Student: The target is a carboxypeptidase regulatory-like domain-containing protein from a Planctomycetales bacterium, and the binder is a nanobody.

Target sequence: MNQRAHRAWWCCVVVCLIASACGKAEYGEKGVVVRGRIVQNGEPLPLDRPDVGLGVVELKLIPQGANDPMDFASARGDGKFEFIGEGQGVKPGTYRLAVLHYKSGPGTDELQGKLDETNTQITLTVPADQMGDAYDAGDVELSEHLQ

Starting nanobody: QVQLVESGGGSVQAGGSLRLSCAASGNTRRIIDVGWFRQAPGKEREGVAALRVKIDAPYYADSVKGRFTVSLDNAKNTVYLQMNSLKPEDTALYYCAADTNNGPFGSLDEKDYNYWGQGTQVTVSA

A model of the two together, with the target as the first chain:
Amino acid sequence: MNQRAHRAWWCCVVVCLIASACGKAEYGEKGVVVRGRIVQNGEPLPLDRPDVGLGVVELKLIPQGANDPMDFASARGDGKFEFIGEGQGVKPGTYRLAVLHYKSGPGTDELQGKLDETNTQITLTVPADQMGDAYDAGDVELSEHLQ
Amino acid sequence: QVQLVESGGGSVQAGGSLRLSCAASGNTRRIIDVGWFRQAPGKEREGVAALRVKIDAPYYADSVKGRFTVSLDNAKNTVYLQMNSLKPEDTALYYCAADTNNGPFGSLDEKDYNYWGQGTQVTVSA
Repeated sequence: MNQRAHRAWWCCVVVCLIASACGKAEYGEKGVVVRGRIVQNGEPLPLDRPDVGLGVVELKLIPQGANDPMDFASARGDGKFEFIGEGQGVKPGTYRLAVLHYKSGPGTDELQGKLDETNTQITLTVPADQMGDAYDAGDVELSEHLQ
Repeated sequence: QVQLVESGGGSVQAGGSLRLSCAASGNTRRIIDVGWFRQAPGKEREGVAALRVKIDAPYYADSVKGRFTVSLDNAKNTVYLQMNSLKPEDTALYYCAADTNNGPFGSLDEKDYNYWGQGTQVTVSA
């Protein structure tokens, strides 16, 4: 009785000290920031007035086997994008990448839904060895995934 | 569950400005879109502005483009509707609404929104 109470007390102290040290790495340890660039035939998708938020390339990151996106991003006028999850990146694993090209704002996807969350066959594998860091997927060439 | 509370309504003379707030609480991480709607007496409720909050991408009805601006404060879970150059025709009960079902980006169709606030009155006098 007394020995178990004393050991439990020491274990709690050790656990608290370890937890304090782990809290220091909060920003970088919870996932992988995923970067890349969307291109079609080597060029970013054209956008009307992206400087005022009119045209946008919307990206949805969908865990393999899931129906719902877990993260969203936009590609900029240079095609670059960044998925940050809830702020510290996404969990390692395989994802489908949906791409919607709203050249002049919502209403018309210039890709005609061919790469939406239902139809996309683009996959990204987020490596586990980049936890607490960033992963650059490089150029994602849409022409390879369009008929 | 998501709860939405509008505030910031009031009376103003034509040409004036008001800022409406839509404070979200509950399971706010599931919110994909926030829409602003309005209903004038005797009229159908109409979409005014939408924001895909996850990518900070807005869309506006033609009747308010250039006068109204939607914005997000993530730290406060609050979406704003800044209304400038107000006209008597803008007099209405204003609602915020949320979509948690990944509906169409930029939708001004109320059927695409599954959570609703109770509304805040805006009155613009000539």

Where does it sit?

Tutor: On a patch of strands and neighboring loops. The target's strands present V56, F72 and Y102 among the charged E58, K60 and D71, while its loops supply P69, E86, P106 and E117. Numbering runs sequentially along each chain, without an antibody scheme. All structures and outcomes here are computed, with no experimental check.

Student: The starting nanobody is our template, the best design so far. The first step combines K54R in CDR2 with N101G and S107T in CDR3. Only K54 has a steady contact, against the target's F72. What happens?

Tutor: The trio is predicted to destabilize the complex, so the template stays. R54 keeps F72 and adds a salt bridge to the target's D71, but the binder's I55 loses F72. That loss may outweigh the bridge, though no single replacement can be blamed.

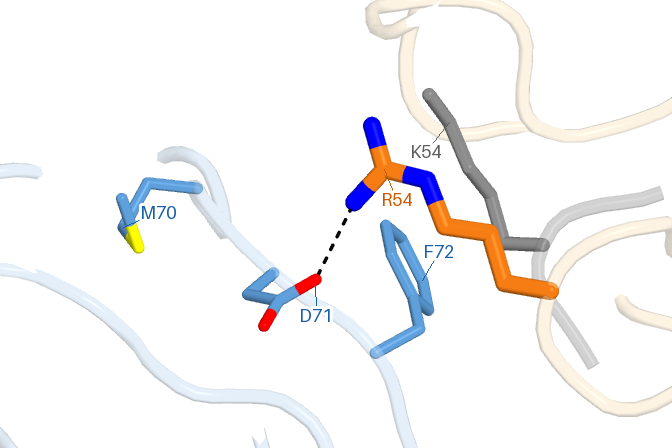
K54R near the target's M70, D71 and F72, with the old side chain gray, the new one orange and target residues blue. Here and below, any dashes link polar atoms that lie close in one sampled model; the description keeps to bonds found in a majority of the models.

Student: What about R52M in CDR2? The arginine forms a salt bridge with the target's E58 but also lies near the like charge of its K60.

Tutor: This is predicted to destabilize the complex severely, and no reliable binding position emerges. Methionine removes the repulsion but cannot pair with an acid, so the bridge probably matters more.

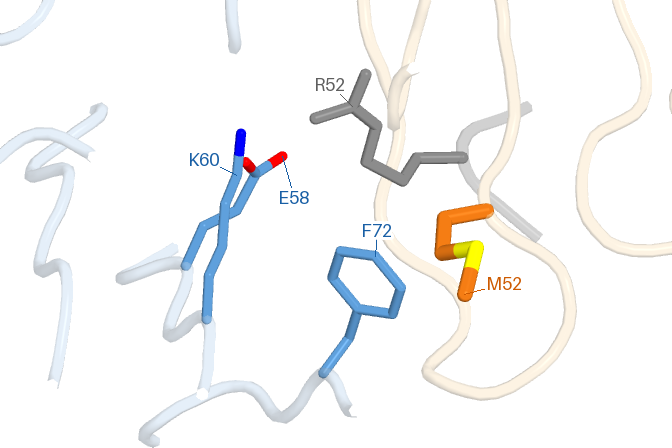
R52M with the target's E58, K60 and F72.

Student: Next come R29L, R52G and P58Q. R29 in CDR1 rests against the target's E86 in a salt bridge, R52 pairs with its E58, and P58 in CDR2 grazes its G53.

Tutor: A large destabilization is predicted, with the nanobody's placement uncertain. Two bridging arginines go at once. Losing R52 could be enough, so this says little about the other positions.

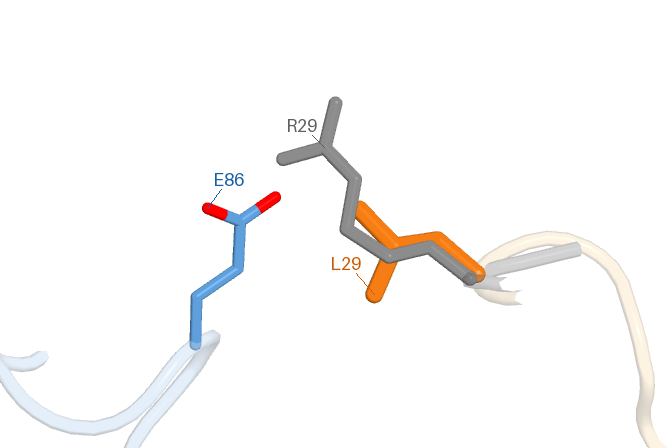
R29L overlaid on the template's pose, beside the target's E86.

Student: And F105Y in CDR3, where the phenylalanine lies against the target's V56, Y102 and P106?

Tutor: Tyrosine is predicted to stabilize the complex, and this becomes the template. The ring touches the same three residues, so the contacts don't explain the gain. Perhaps the hydroxyl suits the polar edge of this hydrophobic patch.

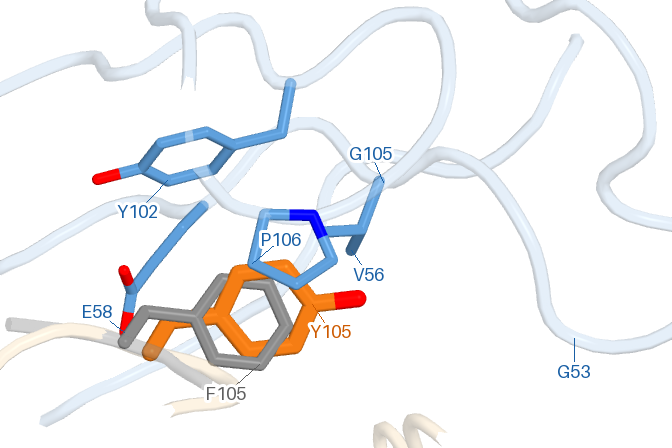
F105Y among the target's G53, V56, E58, Y102, G105 and P106.

Student: Suppose CDR2 takes R52K, K54I and I55V. R52 now both presses on and pairs with the target's E58, K54 touches its F72, and I55 covers its E58, F72, A73 and S74.

Tutor: Together they are predicted to destabilize the complex greatly, leaving no trustworthy arrangement. Lysine is positive but lacks arginine's broad hydrogen-bonding tip, isoleucine drops a charge, and valine has less reach. Any of these could contribute.

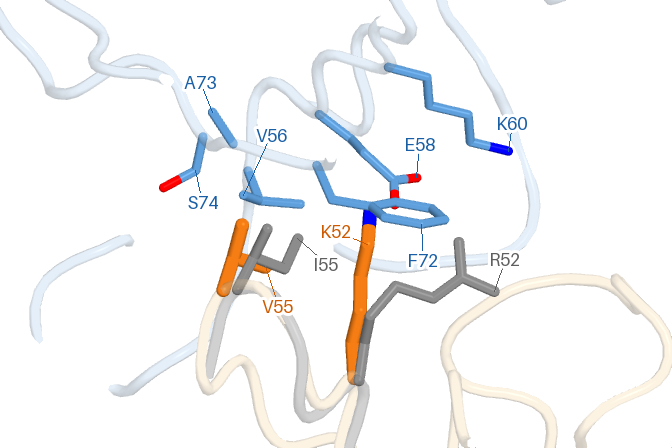
I55V and R52K overlaid on the template's pose, with the target's V56, E58, K60, F72, A73 and S74.

Student: How does R30K fare? That CDR1 arginine has no lasting contact with the target.

Tutor: Predicted stability is essentially unchanged, and the template keeps arginine. Lysine finds no steady partner either, so the interface likely has little way to tell them apart.

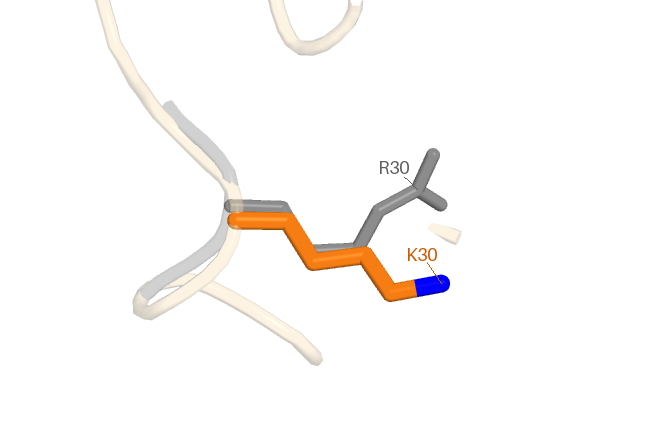
R30K, with no target residue near enough to draw.

Student: Then Y59F, in CDR2. In this template the tyrosine leans on the target's L54 and P106.

Tutor: It is predicted to leave the complex about as stable as before, and is not carried forward. Phenylalanine keeps P106 and loses the target's L54, suggesting that neither that contact nor the hydroxyl adds much.

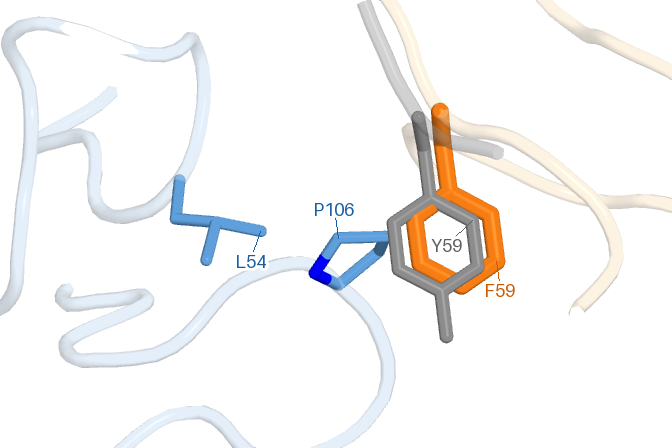
Y59F beside the target's L54 and P106.

Student: What of K54D, Y59D and Y105E together? The binder's K54 touches the target's F72, its Y59 the target's L54 and P106, and its Y105 the target's V56, Y102 and P106.

Tutor: The prediction is a sharply destabilized complex with no dependable geometry. Acids replace two rings on largely nonpolar surfaces, and negative charge arrives near the target's E58 and D71. Both effects are plausible, but they cannot be separated here.

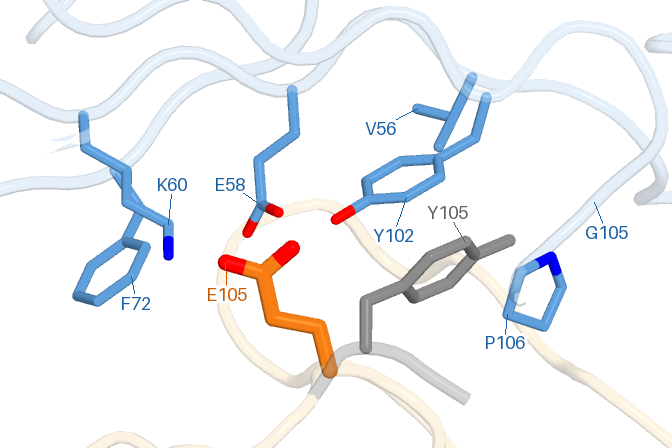
Y105E overlaid on the template's pose, with the target's V56, E58, K60, F72, Y102, G105 and P106.

Student: Another step joins R30K with G103S and Y113W in CDR3. None of the old residues steadily touches the target.

Tutor: This set is predicted to stabilize the complex, and all three enter the template. The new residues make no steady contacts either. However, the binder's K54 gains a salt bridge to the target's D71 and a hydrogen bond to the backbone of its G85, while R52 loses its packing on E58 but keeps the bridge. The loops may settle differently.

Student: Which replacement is responsible?

Tutor: We can't tell. R30K alone made little difference, which points toward the CDR3 changes or the combination.

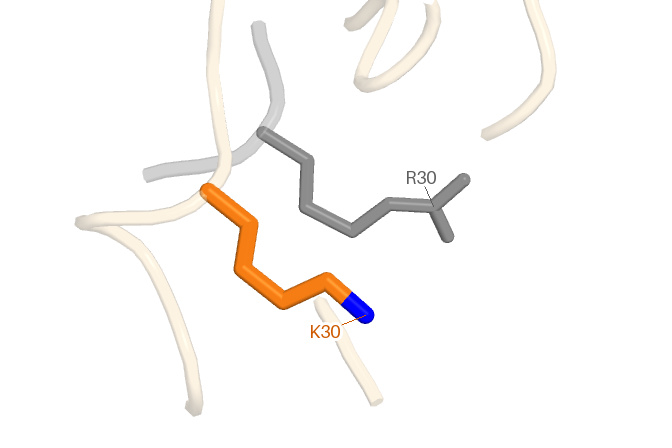
R30K, with no target residue within drawing distance.

Student: What if Y105F now restores phenylalanine, where tyrosine meets the target's V56, Y102 and P106?

Tutor: The reversal is predicted to destabilize the complex, so tyrosine stays. Again the contacts are the same. The preference holds in two backgrounds, which supports a role for the hydroxyl without identifying a partner.

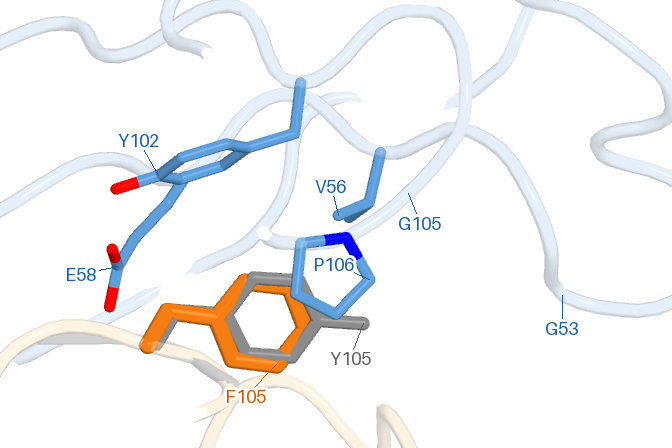
Y105F among the target's G53, V56, E58, Y102, G105 and P106.

Student: And I55L? The isoleucine lies across the target's E58, F72, A73 and S74.

Tutor: With leucine, the complex is predicted to be stabilized, and the template takes it. It touches the same four residues. Leucine is the same size but branches farther from the backbone, which may fit these strands more comfortably.

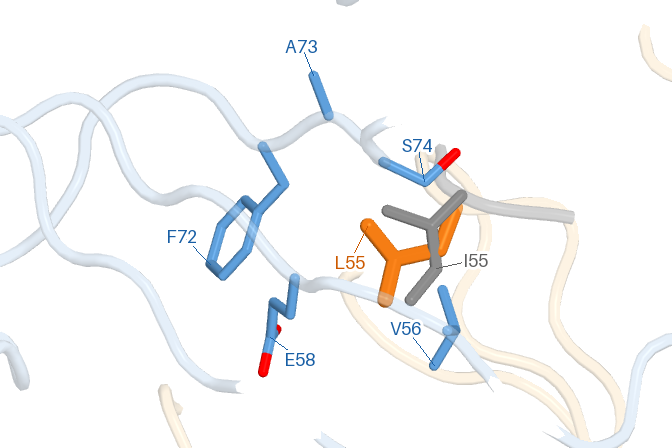
I55L against the target's V56, E58, F72, A73 and S74.

Student: Consider R29T, L55Q and Y59S. R29 pairs with the target's E86, L55 covers that same strand patch, and Y59 now only brushes the target's P106.

Tutor: They are predicted to destabilize the complex heavily, and no convincing docking remains. Threonine cannot form the salt bridge, and glutamine puts a polar group where leucine covered F72. Those seem likelier causes than losing a glancing contact, but none is isolated.

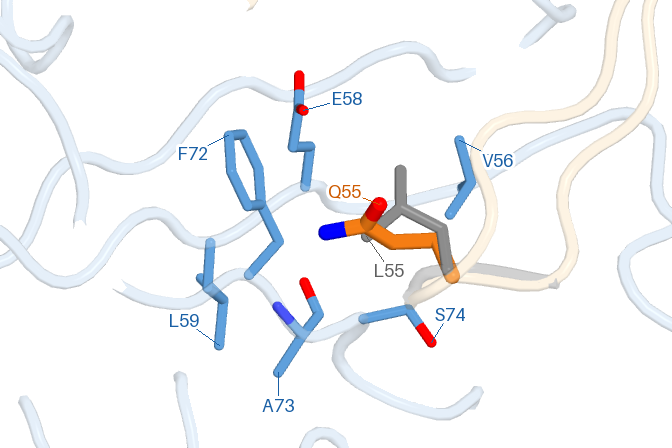
L55Q overlaid on the template's pose, with the target's V56, E58, L59, F72, A73 and S74.

Student: How about N102K in CDR3? The asparagine hydrogen-bonds to the target's K60 and E117 and rests on its P69.

Tutor: Lysine is predicted to destabilize the complex and is dropped. It touches the target's P69 and F72 but makes neither hydrogen bond. Asparagine's amide can both donate and accept, which probably suits a spot between opposite charges.

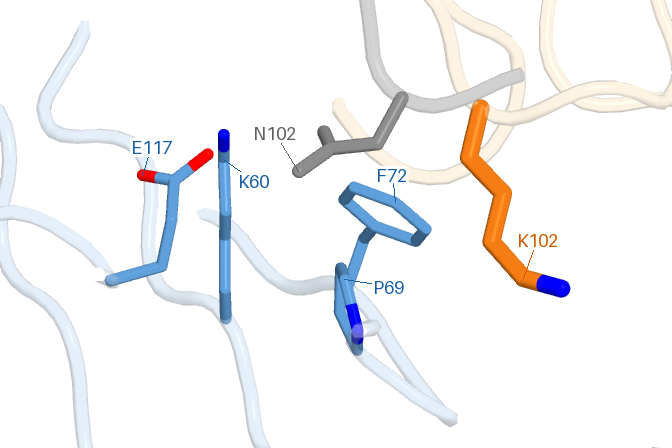
N102K with the target's K60, P69, F72 and E117.

Student: And N102W, replacing that same asparagine between the target's K60, E117 and P69?

Tutor: Here the predicted destabilization is large, and asparagine stays. Tryptophan contacts the target's P69 and F72, and the binder's R52 also gains F72, but both hydrogen bonds disappear. Extra packing apparently cannot make up for them, and the bulky ring may crowd the site.

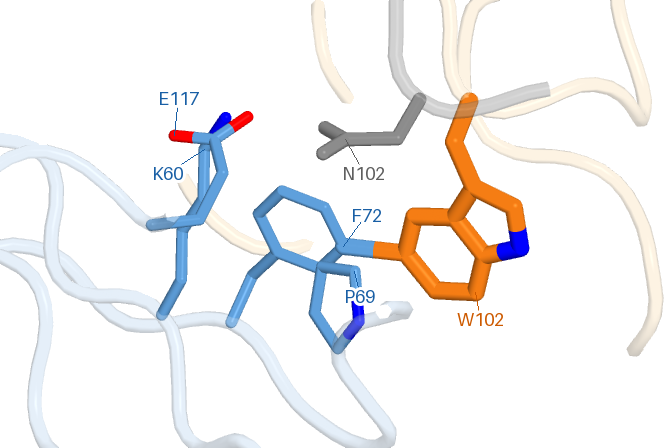
N102W with the target's K60, P69, F72 and E117.

Student: What does Y105S do, given the tyrosine's contacts with the target's V56, Y102 and P106?

Tutor: Serine is predicted to destabilize the complex drastically, with no credible binding position. It offers a hydroxyl but lacks the ring's reach and surface, so the ring seems to be the foundation of this contact.

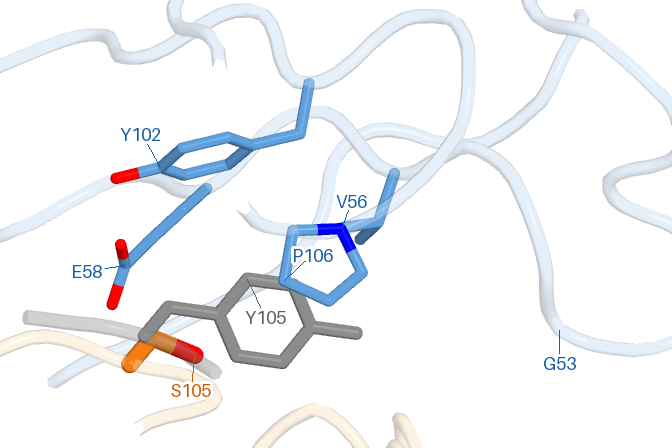
Y105S overlaid on the template's pose, with the target's G53, V56, E58, Y102 and P106.

Student: Which design comes out best overall?

Tutor: The template carrying R30K, I55L, G103S, F105Y and Y113W. Its complex is predicted to be far more stable than the starting one, with a confidently modelled interface.

Final sequence: QVQLVESGGGSVQAGGSLRLSCAASGNTRKIIDVGWFRQAPGKEREGVAALRVKLDAPYYADSVKGRFTVSLDNAKNTVYLQMNSLKPEDTALYYCAADTNNSPYGSLDEKDWNYWGQGTQVTVSA

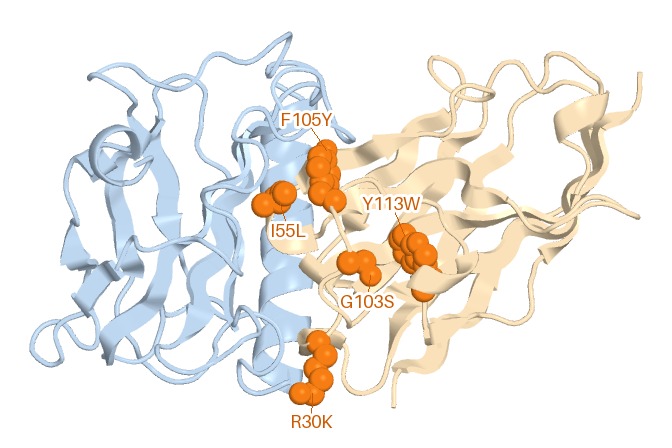
The whole final complex, target pale blue and binder pale orange, with side chains that differ from the start as orange spheres.

Student: So what does this target want from a binder?

Tutor: The predictions favor two well-fitted packing contacts: an aromatic ring at binder position 105, preferably tyrosine, on the target's V56, Y102 and P106, and leucine at 55 across its E58, F72, A73 and S74. They also favor arginine at 52 for the target's E58, and asparagine at binder position 102 between the target's K60 and E117.

The binder's K54 engages the target's D71, F72 and G85, its R29 pairs with E86, and its I32 touches F72, though none is tested alone. S103 and W113 belong to the favored design without steadily touching the target, while positions 30 and 59 tolerate conservative replacements.

The predictions argue against removing the charge at 52, losing the ring at 105, or trading the hydrogen bonds at 102 for bulk. More tentatively, they discourage acidic or polar replacements of the binder's packing residues.